# Side-chain replacements in a minibinder against a Streptomyces maturation protease

Target, the nickel-type superoxide dismutase maturation protease from Streptomyces: MTDQGREPKVPLGIAEVTGTSMVPTLLHGDQLLVHYGTELRAGDVAVLRHPLQQDLLIVKRLIELREGGWWVLGDNPDDEVVDSRAFGTVPCELVLGRVRGRYRPLTRGRQRSLGVLLSWVVSAVRPVFADRSVSRRLRAR

Starting minibinder, 67 residues: MSESMISKTYPVEAEKIENGYTFRYQGVYLVVEYENGKPVLKSAKVSKKEKKGIKLMLKSFILNFLN

Backbone model:
């Protein structure tokens, strides 16, 4: 069934990451391909509005859908708590889009040998995969 | 400073066409069409030569996204 009267557009964007709560999955300075308005599943990495400061956009991993919304966690094993452990569930309407990939620019100041450039080309763009591990392995520490 | 925030977002203008998609981002224009069920880059244009790095990034993102 086609949607009559609607011109299809694919709601995509590029977003820049700051901060460390998704290390090692995402690093400060990564640029993300974000697919807005798509179906979201447990394990996805998503861009969402912070439920207590809704003008702030953050990126977290969707862990499970609960009554009231998504339980989300950062991937970083650091004990700094900046996710649902601090602010609770995120209503589904605040989860804006799925992160499909990341681009990692070459670090300034690195020696520009052929080996460094080849390594960068291989790793600069990566898909971002769902991860349904029961808990972040890093919380088991 | 909050951890893992999004500092800026930029739209990628993506439109479905009869047998594929077009994408526009910061002076880069891509046309992708399907051949035998696989996405194939049919055109890749840049408005200025200094945007070749953005072209490479967008090509990789889009082909991975559509695959």
């Amino acid at each position: 069934m086609t949607d009559q009267g609607r011109e299809p557009k694919v709601p995509l964007g590029i977003a820049e990451v700051t901060g460390t709560s998704m290390v090692p999955t995402l690093l400060h300075g990564d640029q993300l391909l974000v697919h807005y308005g798509t179906e979201l599943r447990a394990g996805d990495v998503a861009v969402l509005r912070h439920p207590l400061q809704q003008d702030l956009l953050i990126v977290k991993r969707l862990i499970e859908l609960r009554e009231g919304g998504w339980w989300v966690l950062g991937d970083n094993p650091d004990d700094e708590v900046v996710d649902s452990r601090a602010f609770g569930t995120v209503p589904c309407e605040l989860v804006l889009g799925r992160v499909r990939g990341r681009y990692r620019p070459l670090t300034r100041g690195r020696q520009r040998s052929l080996g460094v450039l080849l390594s960068w080309v291989v790793s600069a763009v990566r898909p971002v995969f769902a991860d349904r591990s029961v808990s972040r392995r890093l919380r088991a520490r | 400073m909050s951890e893992s925030m999004i500092s800026k977002t930029y739209p990628v203008e993506a439109e479905k066409i009869e047998n594929g998609y077009t994408f526009r981002y910061q002076g880069v224009y891509l046309v992708v069409e399907y051949e035998n069920g696989k996405p194939v880059l049919k055109s890749a244009k840049v408005s200025k030569k200094e945007k070749k790095g953005i072209k490479l990034m967008l090509k990789s993102f889009i082909l991975n996204f559509l695959n």

The modelled site lay mostly on the target's strands. The binder's N-terminal loop ran along target L12 to T18, pairing backbone with backbone, and also reached target S21, M22, L57 and V59. The binder's strands contacted target V10, L12 and I14, while its helix covered a largely nonpolar surface that included target L33, Y103 and V125.

All structures and binding outcomes described here were predicted, and none was measured. Each candidate was built on, and compared with, the best design up to that point, termed the incumbent.

## Candidate 1: M57I

For M57I, the computation gave weaker binding. Methionine and isoleucine at this position in the binder helix both lay against target Y103, so the contacts did not explain the loss. A β-branched side chain may have suited the helix less well than flexible methionine. The starting design remained the incumbent.

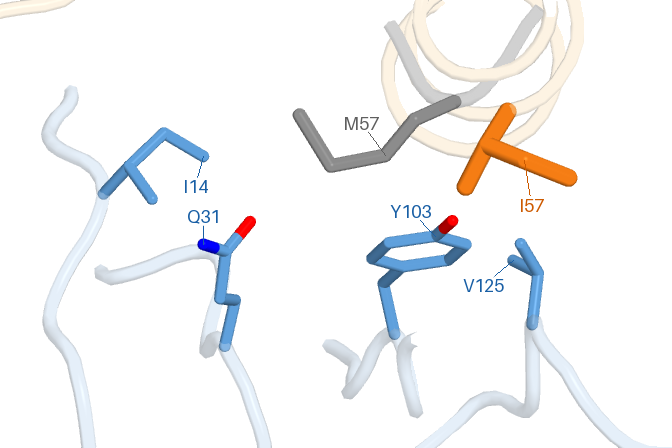
Binder M57I near target I14, Q31, Y103 and V125, with the old side chain gray, the new one orange and target residues blue. The close-ups each come from a single predicted structure, whose polar contacts are dashed; the text follows the consensus of the predictions, so the two can differ.

## Candidate 2: E3I and K16T

With E3I and K16T, predicted binding suffered. In the binder loop, isoleucine kept the glutamate's contact with target V82 and added target I58. On the binder's first strand, K16 had grazed target P8, whereas threonine made no persistent contact. The extra nonpolar packing did not yield a net benefit, and neither replacement could be blamed alone. Both were dropped.

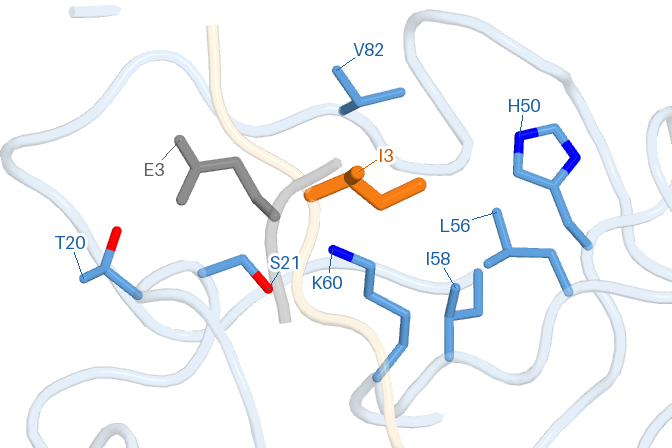
Binder E3I with target T20, S21, H50, L56, I58, K60 and V82.

## Candidate 3: K16W

The K16W variant was predicted to bind far worse. The binder's lysine had only brushed target P8, yet with tryptophan the complex could not be placed reliably. So marginal a contact did not account for the result, although an exposed strand position may favor a flexible, charged side chain. Lysine was retained.

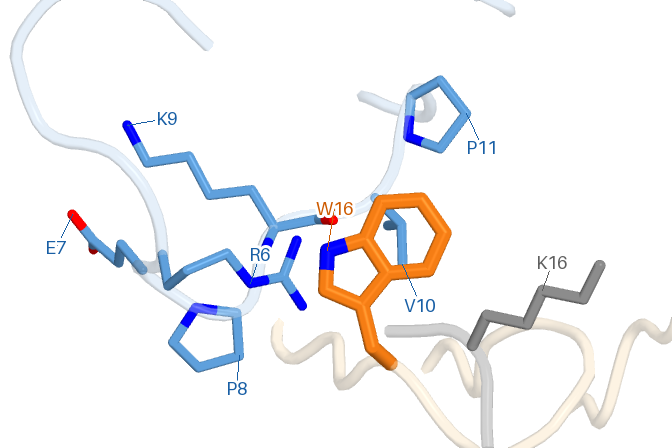
Binder K16W beside the target segment from R6 to P11.

## Candidate 4: M5E and M57K

The computed verdict on M5E with M57K was strongly destabilizing for binding. Binder M5 had paired with the backbone of target T18 and touched target L56. Glutamate kept the T18 pairing and added a salt bridge to target K60, hydrogen bonds to target S21, L57 and V59, and packing against target G19 and I58. In the binder helix, however, K57 lost methionine's contact with target Y103.

Charged groups are costly to strip of water, which may have offset the new bonds, but the two effects were not separated. The incumbent stood.

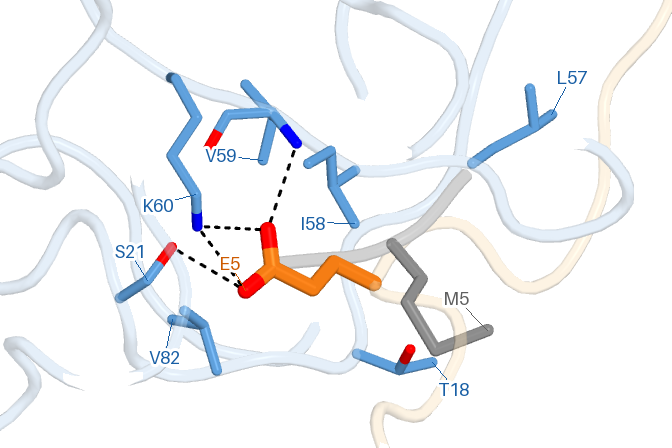
Binder M5E with target T18, S21, L57 to K60 and V82.

## Candidate 5: N64M

For N64M, the computation gave tighter binding. Near the end of the binder helix, asparagine had scarcely reached target V125. Methionine settled against target P127, and binder M57 gained a contact with target I14. A longer, nonpolar side chain probably covered the proline ring better than a short amide could. This candidate became the incumbent.

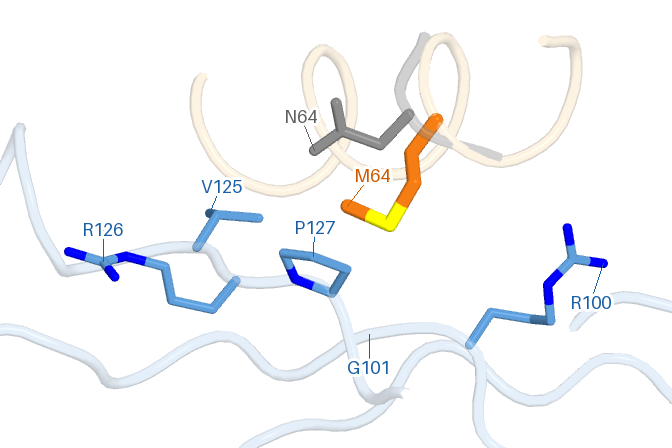
Binder N64M with target R100, G101, V125, R126 and P127.

## Candidate 6: M5F and F61D

With M5F and F61D, predicted binding suffered severely. Binder F5 kept the backbone pairing with target T18 and added packing against target L56 and I58. Binder F61 had contacted target I14, L32, L33, G101 to Y103 and V125, but aspartate held none of these. The pose shifted, and neighboring helix residues lost target W120, I14 and V125. A charge on this nonpolar surface was the likelier cause, though it was not tested alone. Neither replacement was kept.

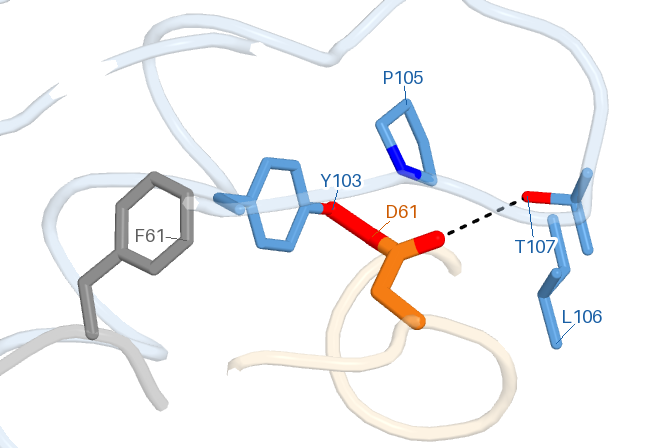
Binder F61D with target Y103, P105, L106 and T107, the old binder superposed on the new pose.

## Candidate 7: T9V

The T9V variant was predicted to bind better. In the binder loop, threonine had rested on target A15, whereas valine lay against target G13, V34 and Y36. Exchanging a hydroxyl for a methyl group preserved the branched shape and probably suited these nonpolar neighbors. The gain came despite the loss of backbone hydrogen bonds from binder S7 and K8 to target E16. V9 joined M64 in the incumbent.

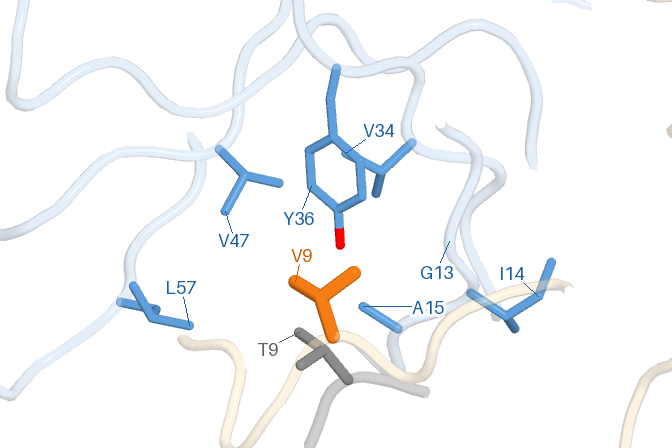
Binder T9V with target G13, I14, A15, V34, Y36, V47 and L57.

## Candidate 8: Y25F and F61L

The computed verdict on Y25F with F61L was stabilizing for binding. On the binder's second strand, F25 contacted target I14 as tyrosine had. In the helix, L61 gave up target I14 and L32 but kept L33, G101 to Y103 and V125. Binder F23 regained a contact with target L12, while binder E15 lost a salt bridge to target R6.

An aromatic ring was thus not required at position 61. Either the missing hydroxyl or the smaller leucine may have eased packing, and the credit could not be divided. Both were carried forward.

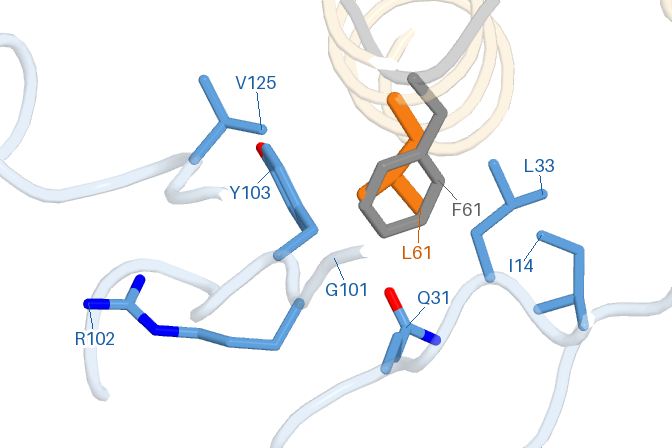
Binder F61L with target I14, Q31, L33, G101 to Y103 and V125.

## Candidate 9: L58W

For L58W, the computation gave much weaker binding. Leucine in the binder helix had made only glancing contact with target I14, while tryptophan pressed against target I14, Q31 and Y103. Backbone bonds to target E16 returned, but binder S2, M5 and V9 lost interactions with target D79, T18 and G13, respectively. The large indole may have forced the loop to readjust. The incumbent was unchanged.

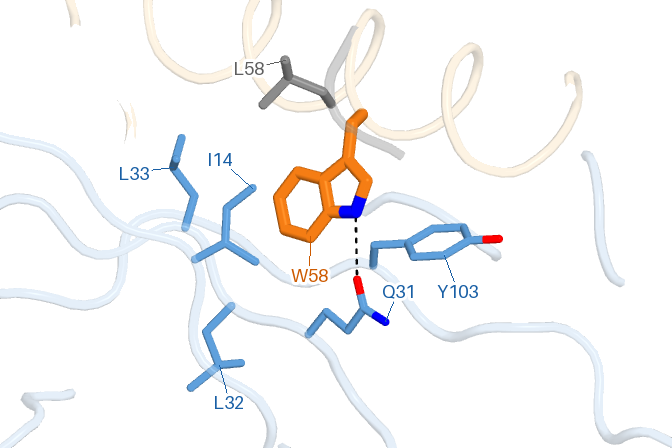
Binder L58W with target I14, Q31, L32, L33 and Y103.

## Candidate 10: V12A

With V12A, predicted binding suffered heavily. Alanine in the binder loop kept valine's backbone pairing with target L12 and its packing against target L12 and I14, but lost target G13. The pose shifted, and binder V9 came away from target G13, V34 and Y36. Valine's bulk and preference for an extended backbone probably helped hold the loop in place. V12 was retained.

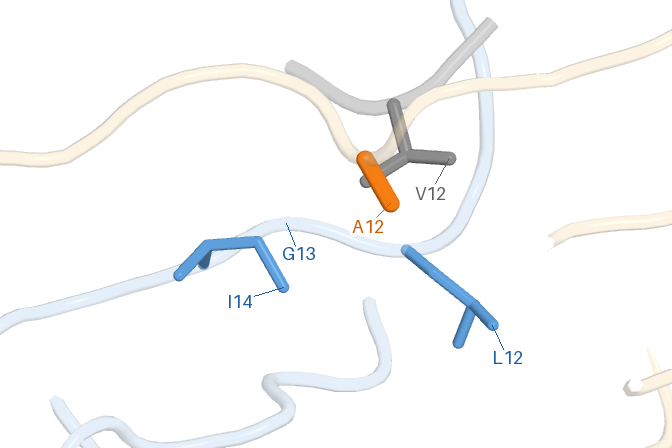
Binder V12A with target L12, G13 and I14.

## Candidate 11: S4Y and A14Q

The variant carrying S4Y and A14Q was predicted to bind far worse. In the binder loop, S4 had formed hydrogen bonds with target S21, M22 and V59. Tyrosine merely leaned on S21, and binder S2 lost its backbone bonds to target T20 and S21. On the binder's first strand, Q14 traded alanine's packing against target V10 for a hydrogen bond to that residue's backbone and contacts with target P8 and K9.

Disruption of the serine network was a plausible cause, but the glutamine may have contributed. Both replacements were discarded.

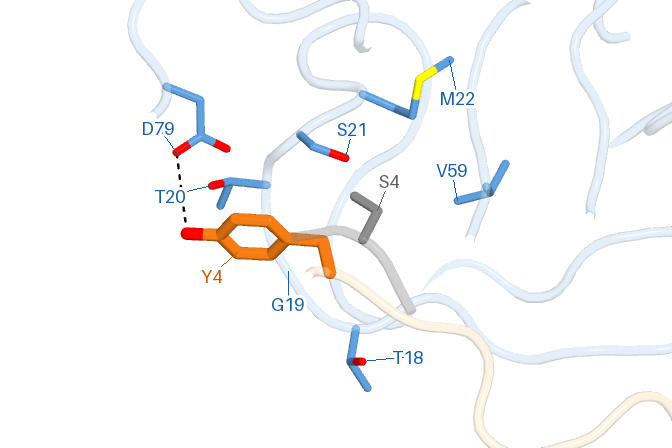
Binder S4Y with target T18 to M22, V59 and D79.

## Candidate 12: S60I

The computed verdict on S60I was strongly destabilizing for binding. Serine in the binder helix had touched target Y103 and V125, whereas isoleucine reached only V125. Binder V9 also lost target G13 and V34. Although the surrounding surface was largely nonpolar, the gap may have been too narrow for a branched side chain. Serine stayed in the incumbent.

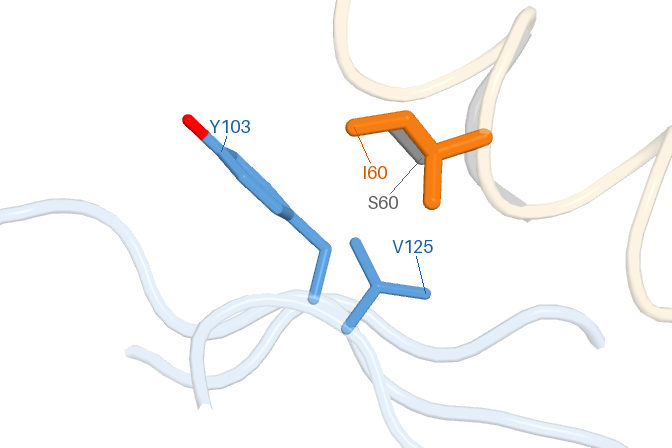
Binder S60I with target Y103 and V125.

## Candidate 13: V9I and I62G

For V9I with I62G, the computation gave much weaker binding. Binder V9 had lain against target G13, V34 and Y36, and binder I62 had skimmed target L12 and L33. The variant produced no dependable pose from which to read new contacts. Isoleucine might have crowded the loop's site, or glycine might have loosened the helix. Neither was adopted.

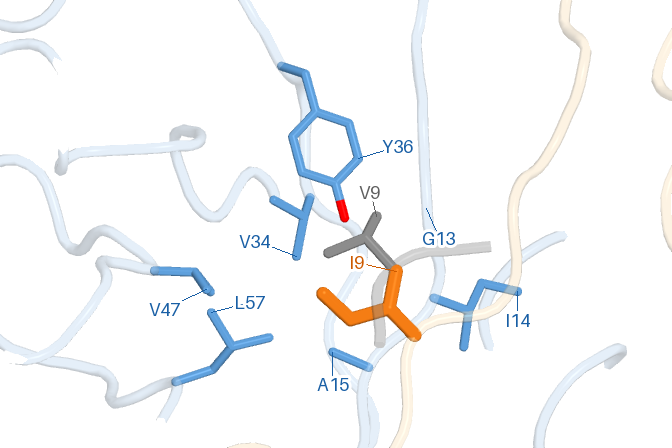
Binder V9I with target G13, I14, A15, V34, Y36, V47 and L57.

## Candidate 14: F25Y and L61T

With F25Y and L61T, predicted binding suffered greatly. The restored binder tyrosine still contacted target I14, but T61 kept only target L33, losing G101 to Y103 and V125. Binder F23, L56 and M57 also lost target L12, W120 and I14, respectively. Because Y25 had been present in earlier incumbents, the short, polar threonine was the more probable cause, consistent with the result for aspartate. F25 and L61 were kept.

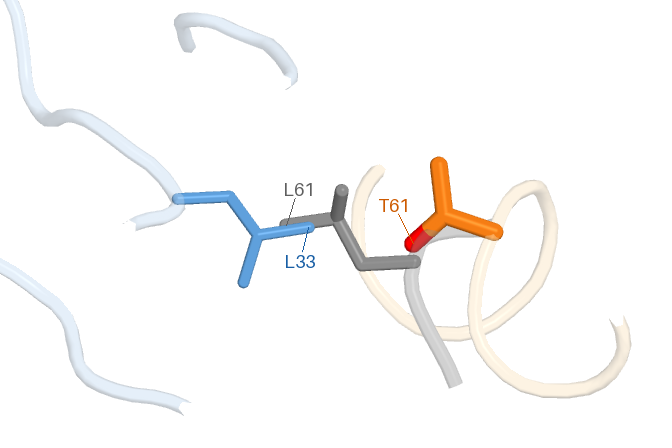
Binder L61T with target L33, the old binder superposed on the new pose.

## Candidate 15: L58F

The L58F variant was predicted to bind about as well as the incumbent. Phenylalanine in the binder helix firmed up leucine's faint contact with target I14, while binder S2 lost its hydrogen bond to target D79. Unlike tryptophan, it did not extend to target Q31 or Y103, which suggested room for a phenyl ring but not an indole. With no clear gain, L58 was retained.

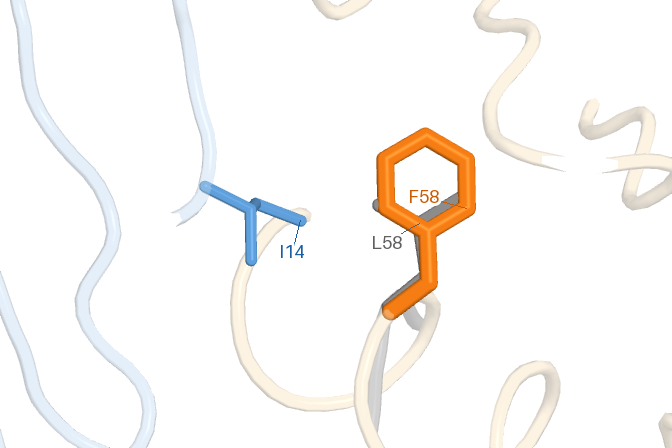
Binder L58F with target I14.

## Candidate 16: K16Y and M57L

The computed verdict on K16Y with M57L was strongly destabilizing for binding. In the incumbent, binder K16 contacted target E7, and binder M57 contacted target I14, Q31 and Y103. No reliable placement was obtained for the variant. This resembled the K16W result and again raised doubt about aromatics at position 16, though leucine's share was unknown. Both replacements were dropped.

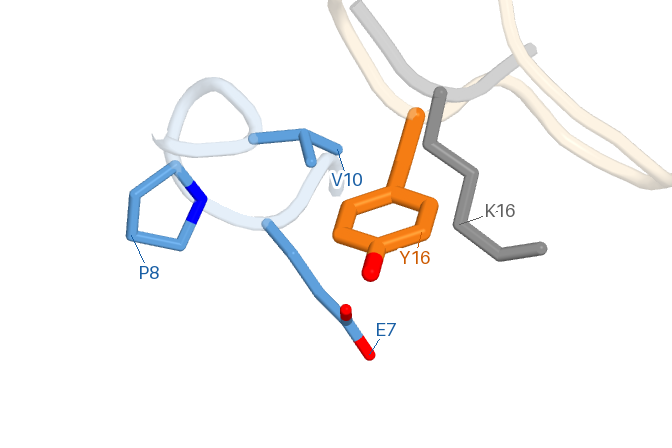
Binder K16Y with target E7, P8 and V10.

## Candidate 17: S2K

For S2K, the computation gave essentially unaltered binding. Near the binder's N-terminus, serine had formed hydrogen bonds with target T20, S21 and D79. Lysine lost these and only grazed target G19, forming no salt bridge with the nearby acidic residues. The serine's bonds may have contributed little at a flexible chain end. The incumbent stood.

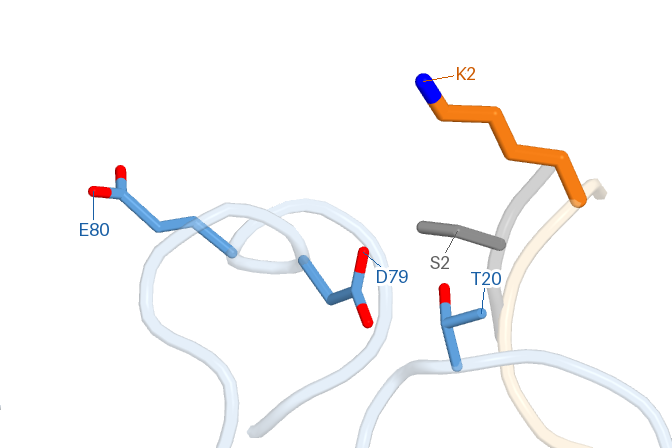
Binder S2K with target T20, D79 and E80.

## The resulting design

The best design overall was candidate 8, which carried T9V, Y25F, F61L and N64M. It was predicted to bind far better than the starting design, with a confidently modelled interface.

Final sequence: MSESMISKVYPVEAEKIENGYTFRFQGVYLVVEYENGKPVLKSAKVSKKEKKGIKLMLKSLILMFLN

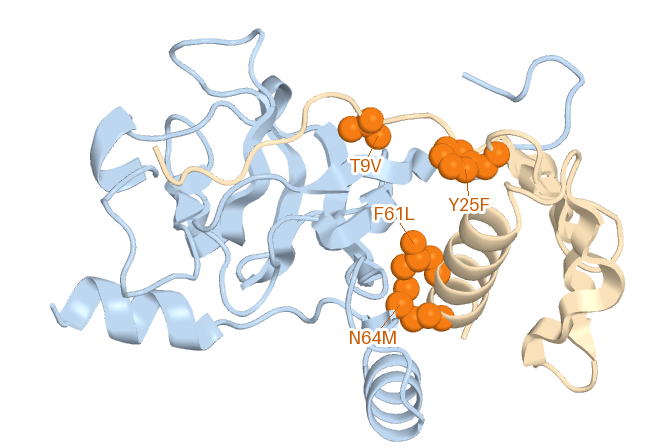
The whole final complex, with the target pale blue, the binder pale orange and the side chains that differ from the start as orange spheres.

## What the predictions favored at this site

The predictions favored an extended binder loop paired with the target's backbone. Its best form had a small hydrogen-bonding serine at position 4, next to target S21 and M22, and valines at 9 and 12, against target G13, V34 and Y36 and target L12 to I14, respectively. Binder I6, F23, F25 and F65 supplied further nonpolar packing, although I6, F23 and F65 were never varied.

In the binder helix, the predictions favored a sizable hydrophobic residue at 61, leucine or phenylalanine, over target L33, Y103 and V125. They also favored methionine at 64 to reach target P127, methionine at 57 beside target Y103, and a small residue at 60. Binder position 2 tolerated lysine, and position 58 tolerated phenylalanine.

The computed results argued against tryptophan at binder 16 or 58, isoleucine at 57 or 60, and alanine at 12. On the less direct evidence of paired replacements, they also disfavored short polar or charged residues at 61, tyrosine at 4 or 16, and glycine at 62. Added contacts alone did not ensure better predicted binding, and the gains came from modest changes that fitted nonpolar side chains to nonpolar parts of the target.